The starting design is a nanobody modelled against phosphoglycerate mutase, with all three of its binding loops in contact.

Target sequence: MPKLVLVRHGQSEWNEKNLFTGWVDVRLSETGQKEAKRAGELLKEAGINVDVLHTSKLSRAIQTANIALDAADQLYVPVKRSWRLNERHYGALQGKDKAQTLEAYGQEKFQIWRRSFDVPPPKIDPKDEYSQVGDRRYADVDPAVVPLTESLALVIDRLLPYWQDEIAGDLLAGKVVLIAAHGNSLRALVKHLDNISDEDIAGLNIPTGIPLVYELDENLKPTKPSYYLDPEAAAAGAAAVAAQGQKK

Starting nanobody: QVQLQESGGGSVQAGGSLKLSCAASGRDFSNYNIGWFRQAPGQDREFVATIFRFGVTVYADSVKGRFTISRDNAKNTGYLQMNSLKPEDTAVYYCAATYGLIYPSEEAYRYWGQGTQVTVSS

Numbering runs sequentially along each chain, without an antibody scheme. All structures and binding effects here come from computation, not measurement.

The nanobody's CDR2 loop rests on the target's Tyr228 and the helix around Ala235, while its Arg53 hydrogen-bonds to target Ser226. In CDR3, Leu101 reaches target Asn205, Pro207 and Tyr228. Binder Arg27, Tyr32, Arg110 and Tyr111 converge on the target's acidic Asp200.

Below, replacements are always in the binder, and the residues they contact belong to the target.

## Three tyrosines and a valine

Would Tyr32 to Asp, Val56 to Gly, Tyr99 to Trp and Tyr111 to Phe raise or lower predicted binding? Tyr32 and Tyr111 hydrogen-bond to Asp200, Tyr99 to Asp194, and Val56 rests on Pro231, Glu232 and Ala235.

Lower it sharply, the prediction says. The candidate has no reliable modelled position. Removing three hydroxyls and placing an acid near Asp200 could both contribute.

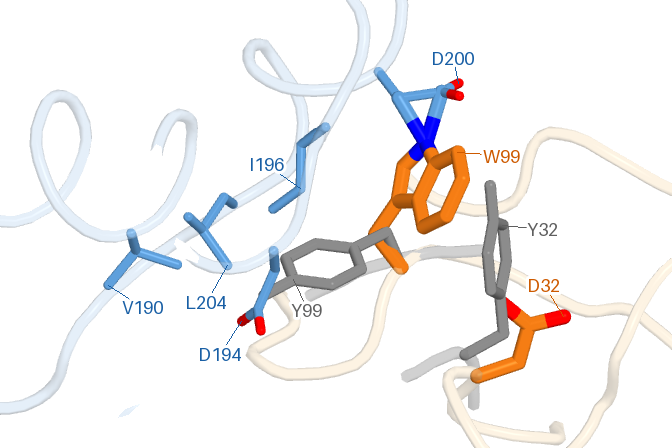
Tyr99 to Trp and Tyr32 to Asp near target Asp194, Ile196 and Asp200, with old side chains gray, new ones orange and target residues blue. The close-ups each come from a single predicted structure, whose polar contacts are dashed; only those that persist from model to model count as bonds in the text.

## Across the three loops

Would a candidate with Ser30 to Gly, Phe52 to Ile, Glu107 to Asp and Tyr111 to Thr outcompete the working design? Ser30 grazes Pro225, Phe52 meets Ala235, Glu107 has no steady partner, and Tyr111 bonds to Asp200.

No, it is predicted to lose badly, and its placement is uncertain. Shortening two contacting aromatics is a plausible cause.

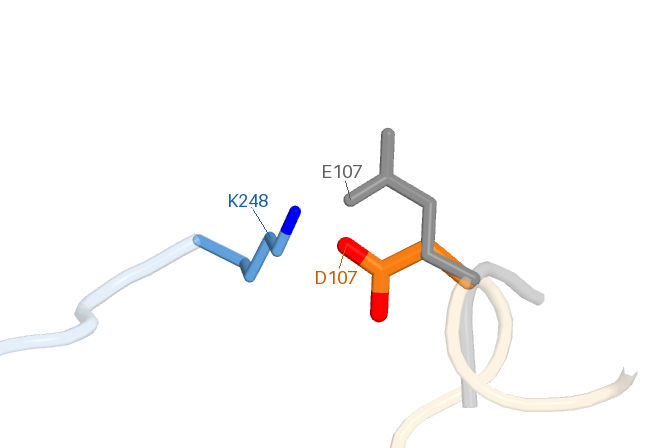
Glu107 to Asp, laid onto the earlier pose, with target Lys248.

## Lysine at 53

Does Arg53 to Lys weaken or strengthen modelled binding? The arginine hydrogen-bonds to both the backbone and side chain of Ser226.

It weakens predicted binding. Lysine keeps the charge but loses the backbone bond, suggesting that bonding geometry matters here.

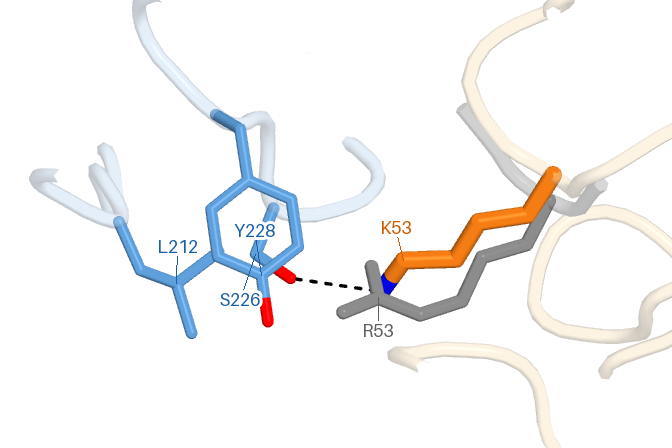
Arg53 to Lys beside target Leu212, Ser226 and Tyr228.

## Trading tyrosine and arginine

What comes of Asn31 to Tyr, Arg53 to Tyr and Tyr99 to Arg? Asn31 brushes Asp194 and Pro225, and Arg53 holds Ser226. Tyr99 bonds to Asp194 and lies against Ile196, Asp200 and Leu204.

A predicted improvement, making this the working design. The pose shifts: both new tyrosines meet Pro225, Tyr53 keeps both Ser226 bonds, and Arg99 bonds to Asp194's backbone. Binder Leu101 gains a backbone-to-backbone bond with Asn205, while Tyr32 loses its Asp200 bond. Rings against proline and positive charge near acids may both help, though neither is tested alone.

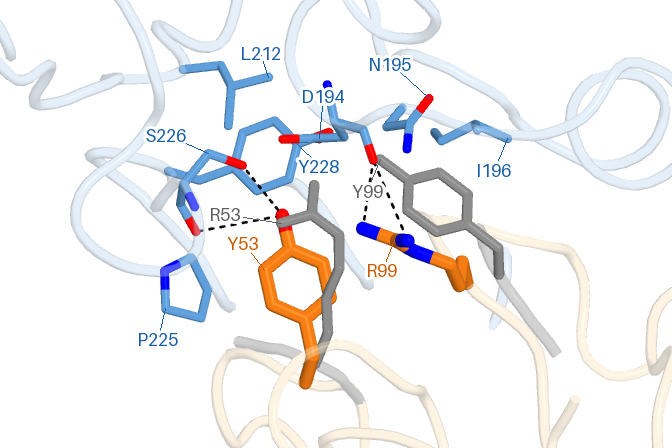
Tyr99 to Arg and Arg53 to Tyr, with target Asp194, Pro225 and Ser226.

## The middle of CDR3

Are Arg99 to Asn, Gly100 to Tyr, Ile102 to Asn and Tyr103 to Leu beneficial? Arg99 bonds to Asp194, Gly100 skims Leu204, Ile102 skims Gly203 and Ala238, and Tyr103 contacts Val241.

No, they are predicted to be highly detrimental, leaving no dependable pose. A ring in place of glycine might distort the loop, though any of the four could be responsible.

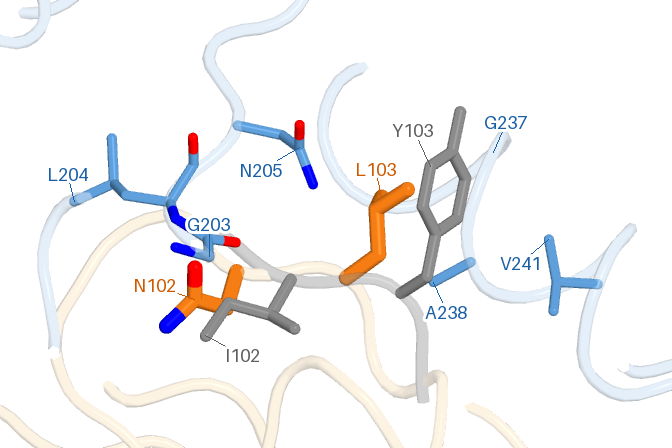
Tyr103 to Leu and Ile102 to Asn near target Gly203, Ala238 and Val241.

## Leucine at 54

Would Phe54 to Leu raise or lower predicted binding? The ring sits against Tyr228 and Pro231.

It is expected to lower it greatly, with no convincing placement remaining. Leucine is also hydrophobic, so the site probably needs the ring's broad, flat face.

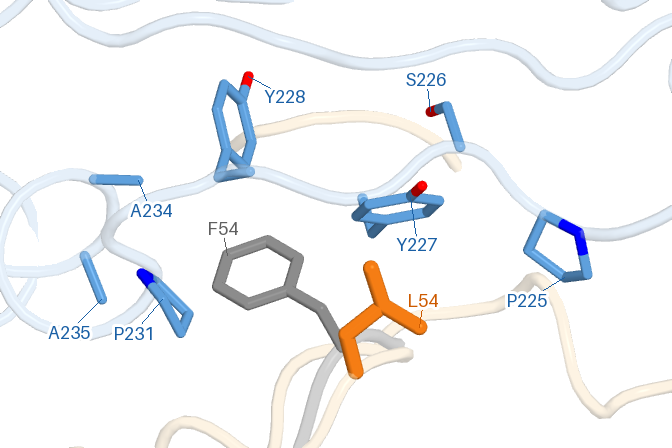
Phe54 to Leu, laid onto the earlier pose, beside target Tyr228 and Pro231.

## Glutamate at 31

Would Tyr31 to Glu outcompete the working design, whose tyrosine leans on Pro225?

No, it is expected to lose. Glutamate only grazes the proline, and a flexible, charged side chain probably covers it less well than a ring does.

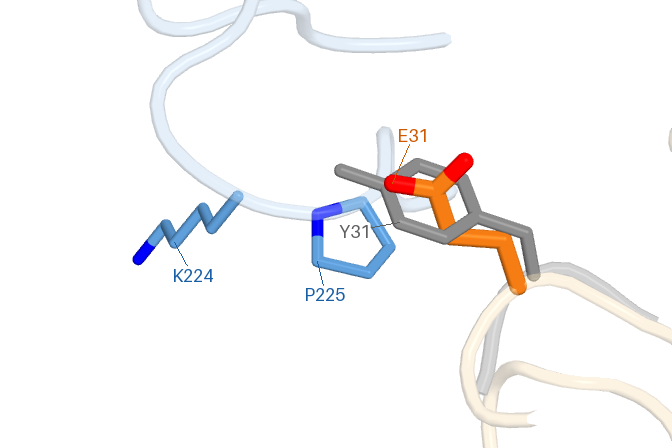
Tyr31 to Glu beside target Lys224 and Pro225.

## Around the edges

Do Ser30 to Gly, Asn33 to Thr, Val58 to Phe and Ser105 to Thr weaken or strengthen computed binding? Ser30 brushes Pro225 and Val58 meets Ala239, while the other two lack steady partners.

They strengthen predicted binding, and all four carry forward. Phe58 stays on Ala239, Thr105 reaches Ala242, and the contacts at 30 and 33 are unchanged. Elsewhere, binder Tyr103 gains a bond to Asn205 and Arg110 nestles against Asp200, although Leu101 leaves Ala234. Fuller coverage of the alanine-rich helix may contribute.

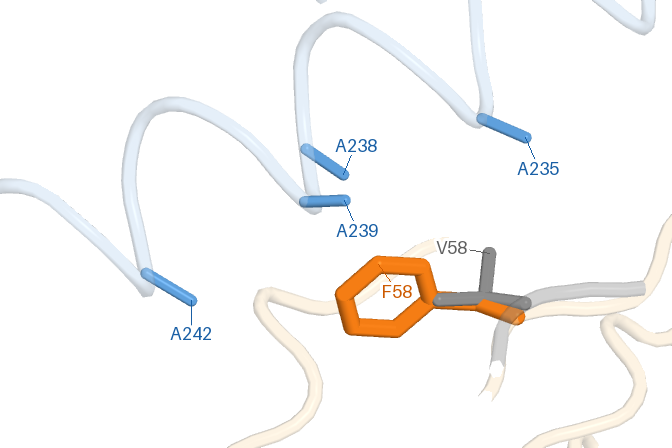
Val58 to Phe beside target Ala235, Ala238, Ala239 and Ala242.

## Alanine at 98

What is the outcome of Thr98 to Ala, at a position with no steady target contact?

A predicted improvement, and the working design adopts it. Alanine makes no steady contact either, but its binder neighbor Arg99 now lies against Ile196 and Asp200. The smaller side chain may let CDR3 settle more closely.

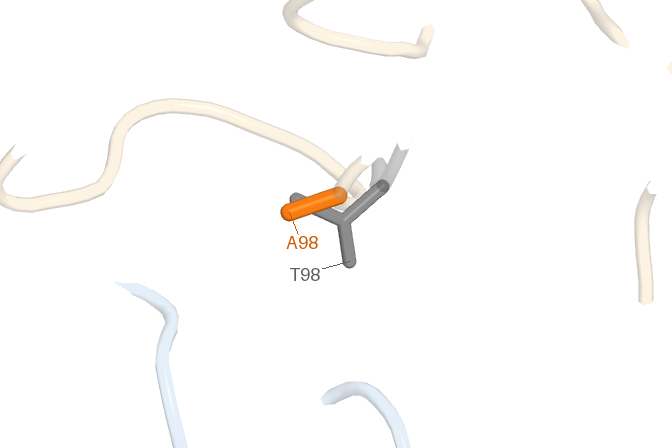
Thr98 to Ala, with no target residue close enough to draw.

## Two reversions and two CDR3 changes

Do Gly30 to Ser, Phe58 to Val, Leu101 to Gly and Tyr103 to Glu benefit modelled binding? Gly30 skims Pro225 and Phe58 meets Ala239. Leu101 and Tyr103 both bond to Asn205, with Leu101 also touching Pro207 and Tyr228, and Tyr103 touching Ala238 and Val241.

No, the predicted loss is large. Gly101 makes only glancing contacts, and Glu103 instead forms a salt bridge with target Arg115. Binder Tyr53 also loses its backbone bond to Ser226. New contacts, including Val58 with Ala238, apparently cannot offset these losses.

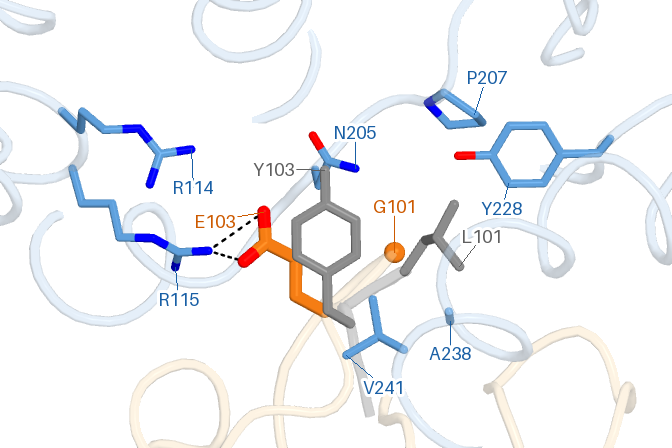
Leu101 to Gly and Tyr103 to Glu, with target Arg115, Asn205, Pro207 and Tyr228.

## Positions 30, 105 and 110

Would Gly30 to Ser, Thr105 to Val and Arg110 to Lys raise or lower predicted binding? Gly30 brushes Pro225, Thr105 meets Ala242, and Arg110 lies along Glu199 while forming a salt bridge with Asp200.

They are expected to lower it. Ser30 and Val105 keep their predecessors' contacts, and Lys110 preserves the salt bridge but loses Glu199. Arginine's broader tip may suit this acidic pair better, though the replacement is not isolated.

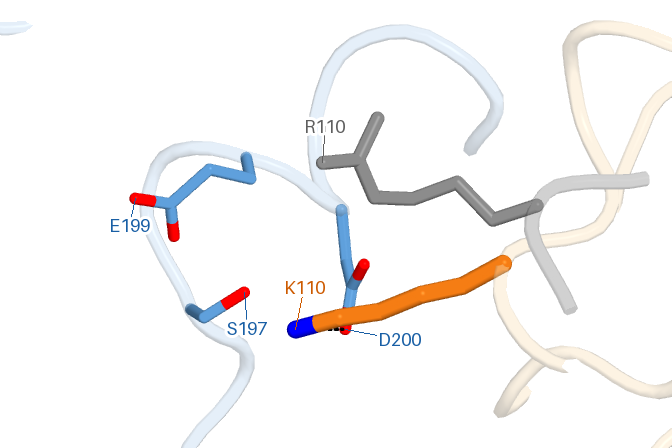
Arg110 to Lys beside target Glu199 and Asp200.

## Positions 56, 101 and 103

Would Val56 to Leu, Leu101 to Glu and Tyr103 to Asn outcompete the working design? Val56 sits on the helix at Pro231, while the other two bond to Asn205 and cover nearby nonpolar side chains.

No, this candidate is predicted to fall far behind and finds no trustworthy pose. Burying a charge against Pro207 and Tyr228 is one plausible cost.

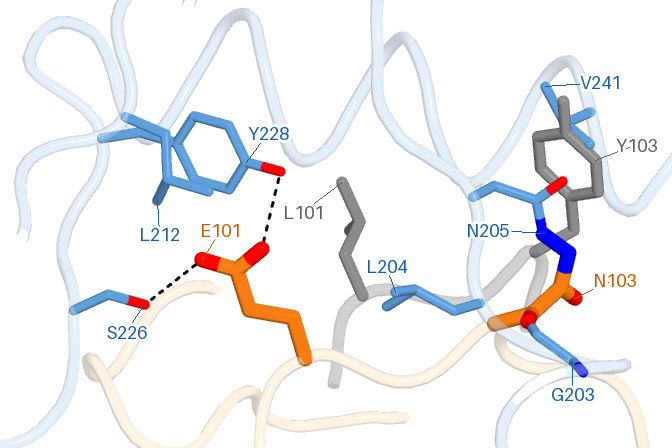
Leu101 to Glu and Tyr103 to Asn near target Asn205, Tyr228 and Val241.

## Proline, methionine and serine

Do Tyr32 to Pro, Thr105 to Met and Arg110 to Ser weaken or strengthen modelled binding? Tyr32 now just grazes Asp200, Thr105 contacts Ala242, and Arg110 supplies the Asp200 salt bridge.

They weaken predicted binding severely, and the placement becomes uncertain. Serine cannot form that salt bridge, and proline may bend CDR1.

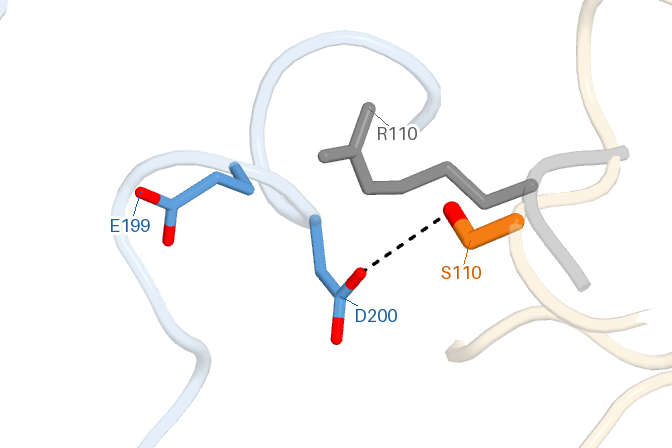
Arg110 to Ser beside target Glu199 and Asp200.

## Aspartate at 103

What follows from Tyr103 to Asp? The tyrosine bonds to Asn205 and touches Ala238 and Val241.

No meaningful shift is predicted, so tyrosine stays. Aspartate retains the Asn205 bond and the Val241 contact, which suggests the ring itself is dispensable.

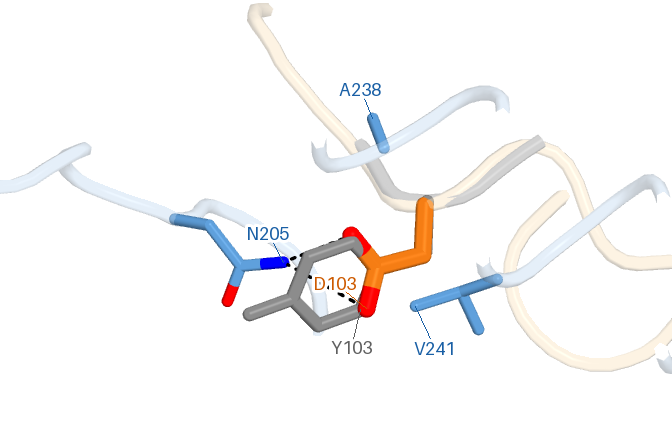
Tyr103 to Asp among target Asn205, Ala238 and Val241.

## Three reversions and a glycine

Are Gly30 to Ser, Tyr53 to Arg, Ala98 to Thr and Ala108 to Gly beneficial? Gly30 skims Pro225, Tyr53 rests on it and bonds to Ser226, and neither alanine has a steady partner.

No, they are predicted to be strongly detrimental. Arg53 keeps both Ser226 bonds but leaves Pro225. Binder Leu101 and Tyr103 lose their Asn205 bonds, hinting that CDR3 sits differently, perhaps partly because Thr98 is back.

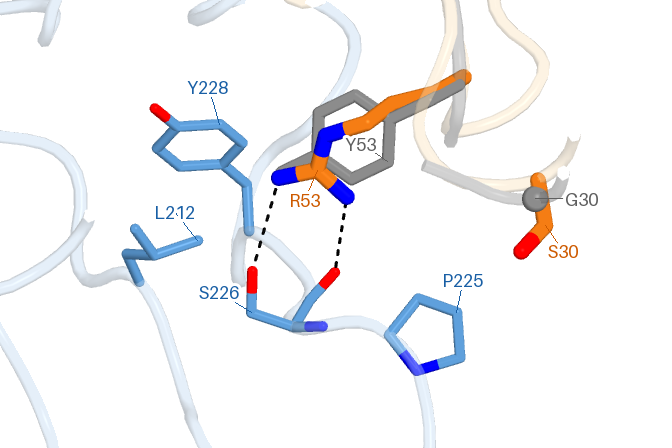
Tyr53 to Arg and Gly30 to Ser near target Pro225 and Ser226.

## Glutamine at 52

Would Phe52 to Gln raise or lower predicted binding? The ring covers Ala235 and Ala238.

Lower it, by the prediction. Glutamine only brushes Ala235, and its polar amide is probably a poor match for these methyl groups.

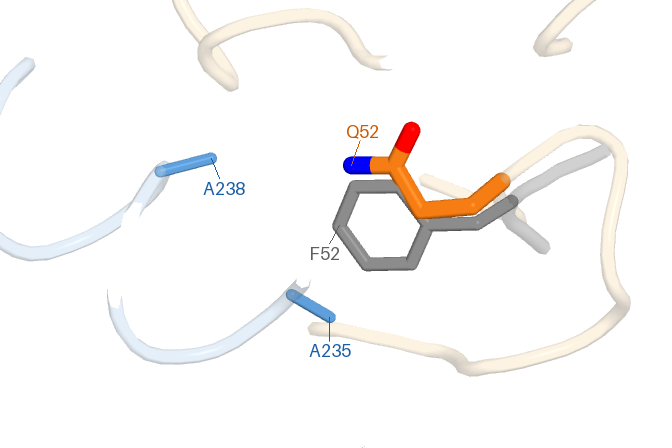
Phe52 to Gln beside target Ala235 and Ala238.

## What the predictions favor

The best design is the candidate that introduced Ala98. It also carries Gly30, Tyr31, Thr33, Tyr53, Phe58, Arg99 and Thr105, and is predicted to bind far better than the start, with a confidently modelled interface.

Final nanobody: QVQLQESGGGSVQAGGSLKLSCAASGRDFGYYTIGWFRQAPGQDREFVATIFYFGVTFYADSVKGRFTISRDNAKNTGYLQMNSLKPEDTAVYYCAAARGLIYPTEEAYRYWGQGTQVTVSS

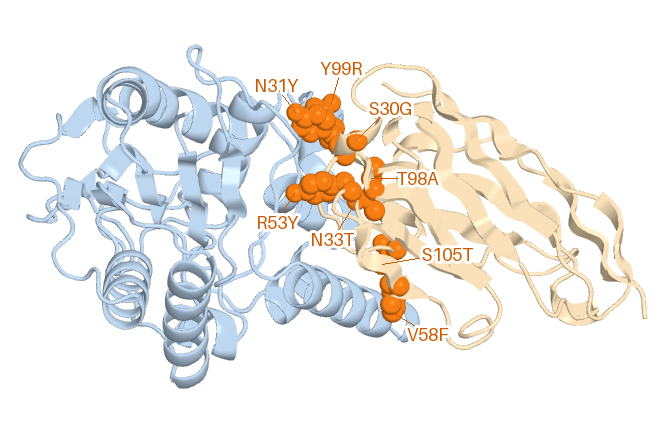
The final complex, with the target pale blue, the binder pale orange and side chains that differ from the start as orange spheres.

The predictions favor nonpolar cover for the target's Tyr228 and alanine-rich helix. Binder Phe54 and Phe52 have the most direct support, with Val56, Phe58, Pro104 and Thr105 extending the contact. Around target Pro225 and Ser226, they favor a ring at binder position 31 and a side chain at 53 that makes both serine bonds, as tyrosine does.

The target's acidic patch of Asp194, Glu199 and Asp200 is served by binder Arg99, Arg110 and the hydroxyl of Tyr111. Target Asn205 takes hydrogen bonds from the backbone of binder Leu101 and from position 103, where tyrosine and aspartate fare alike. Alanine is preferred over threonine at 98, despite making no steady contact.

The clearest replacements to avoid are leucine at 54, glutamine at 52, glutamate at 31 and lysine at 53. Giving up Leu101, Arg110 or Tyr111 also looks risky, though those were only changed alongside other positions.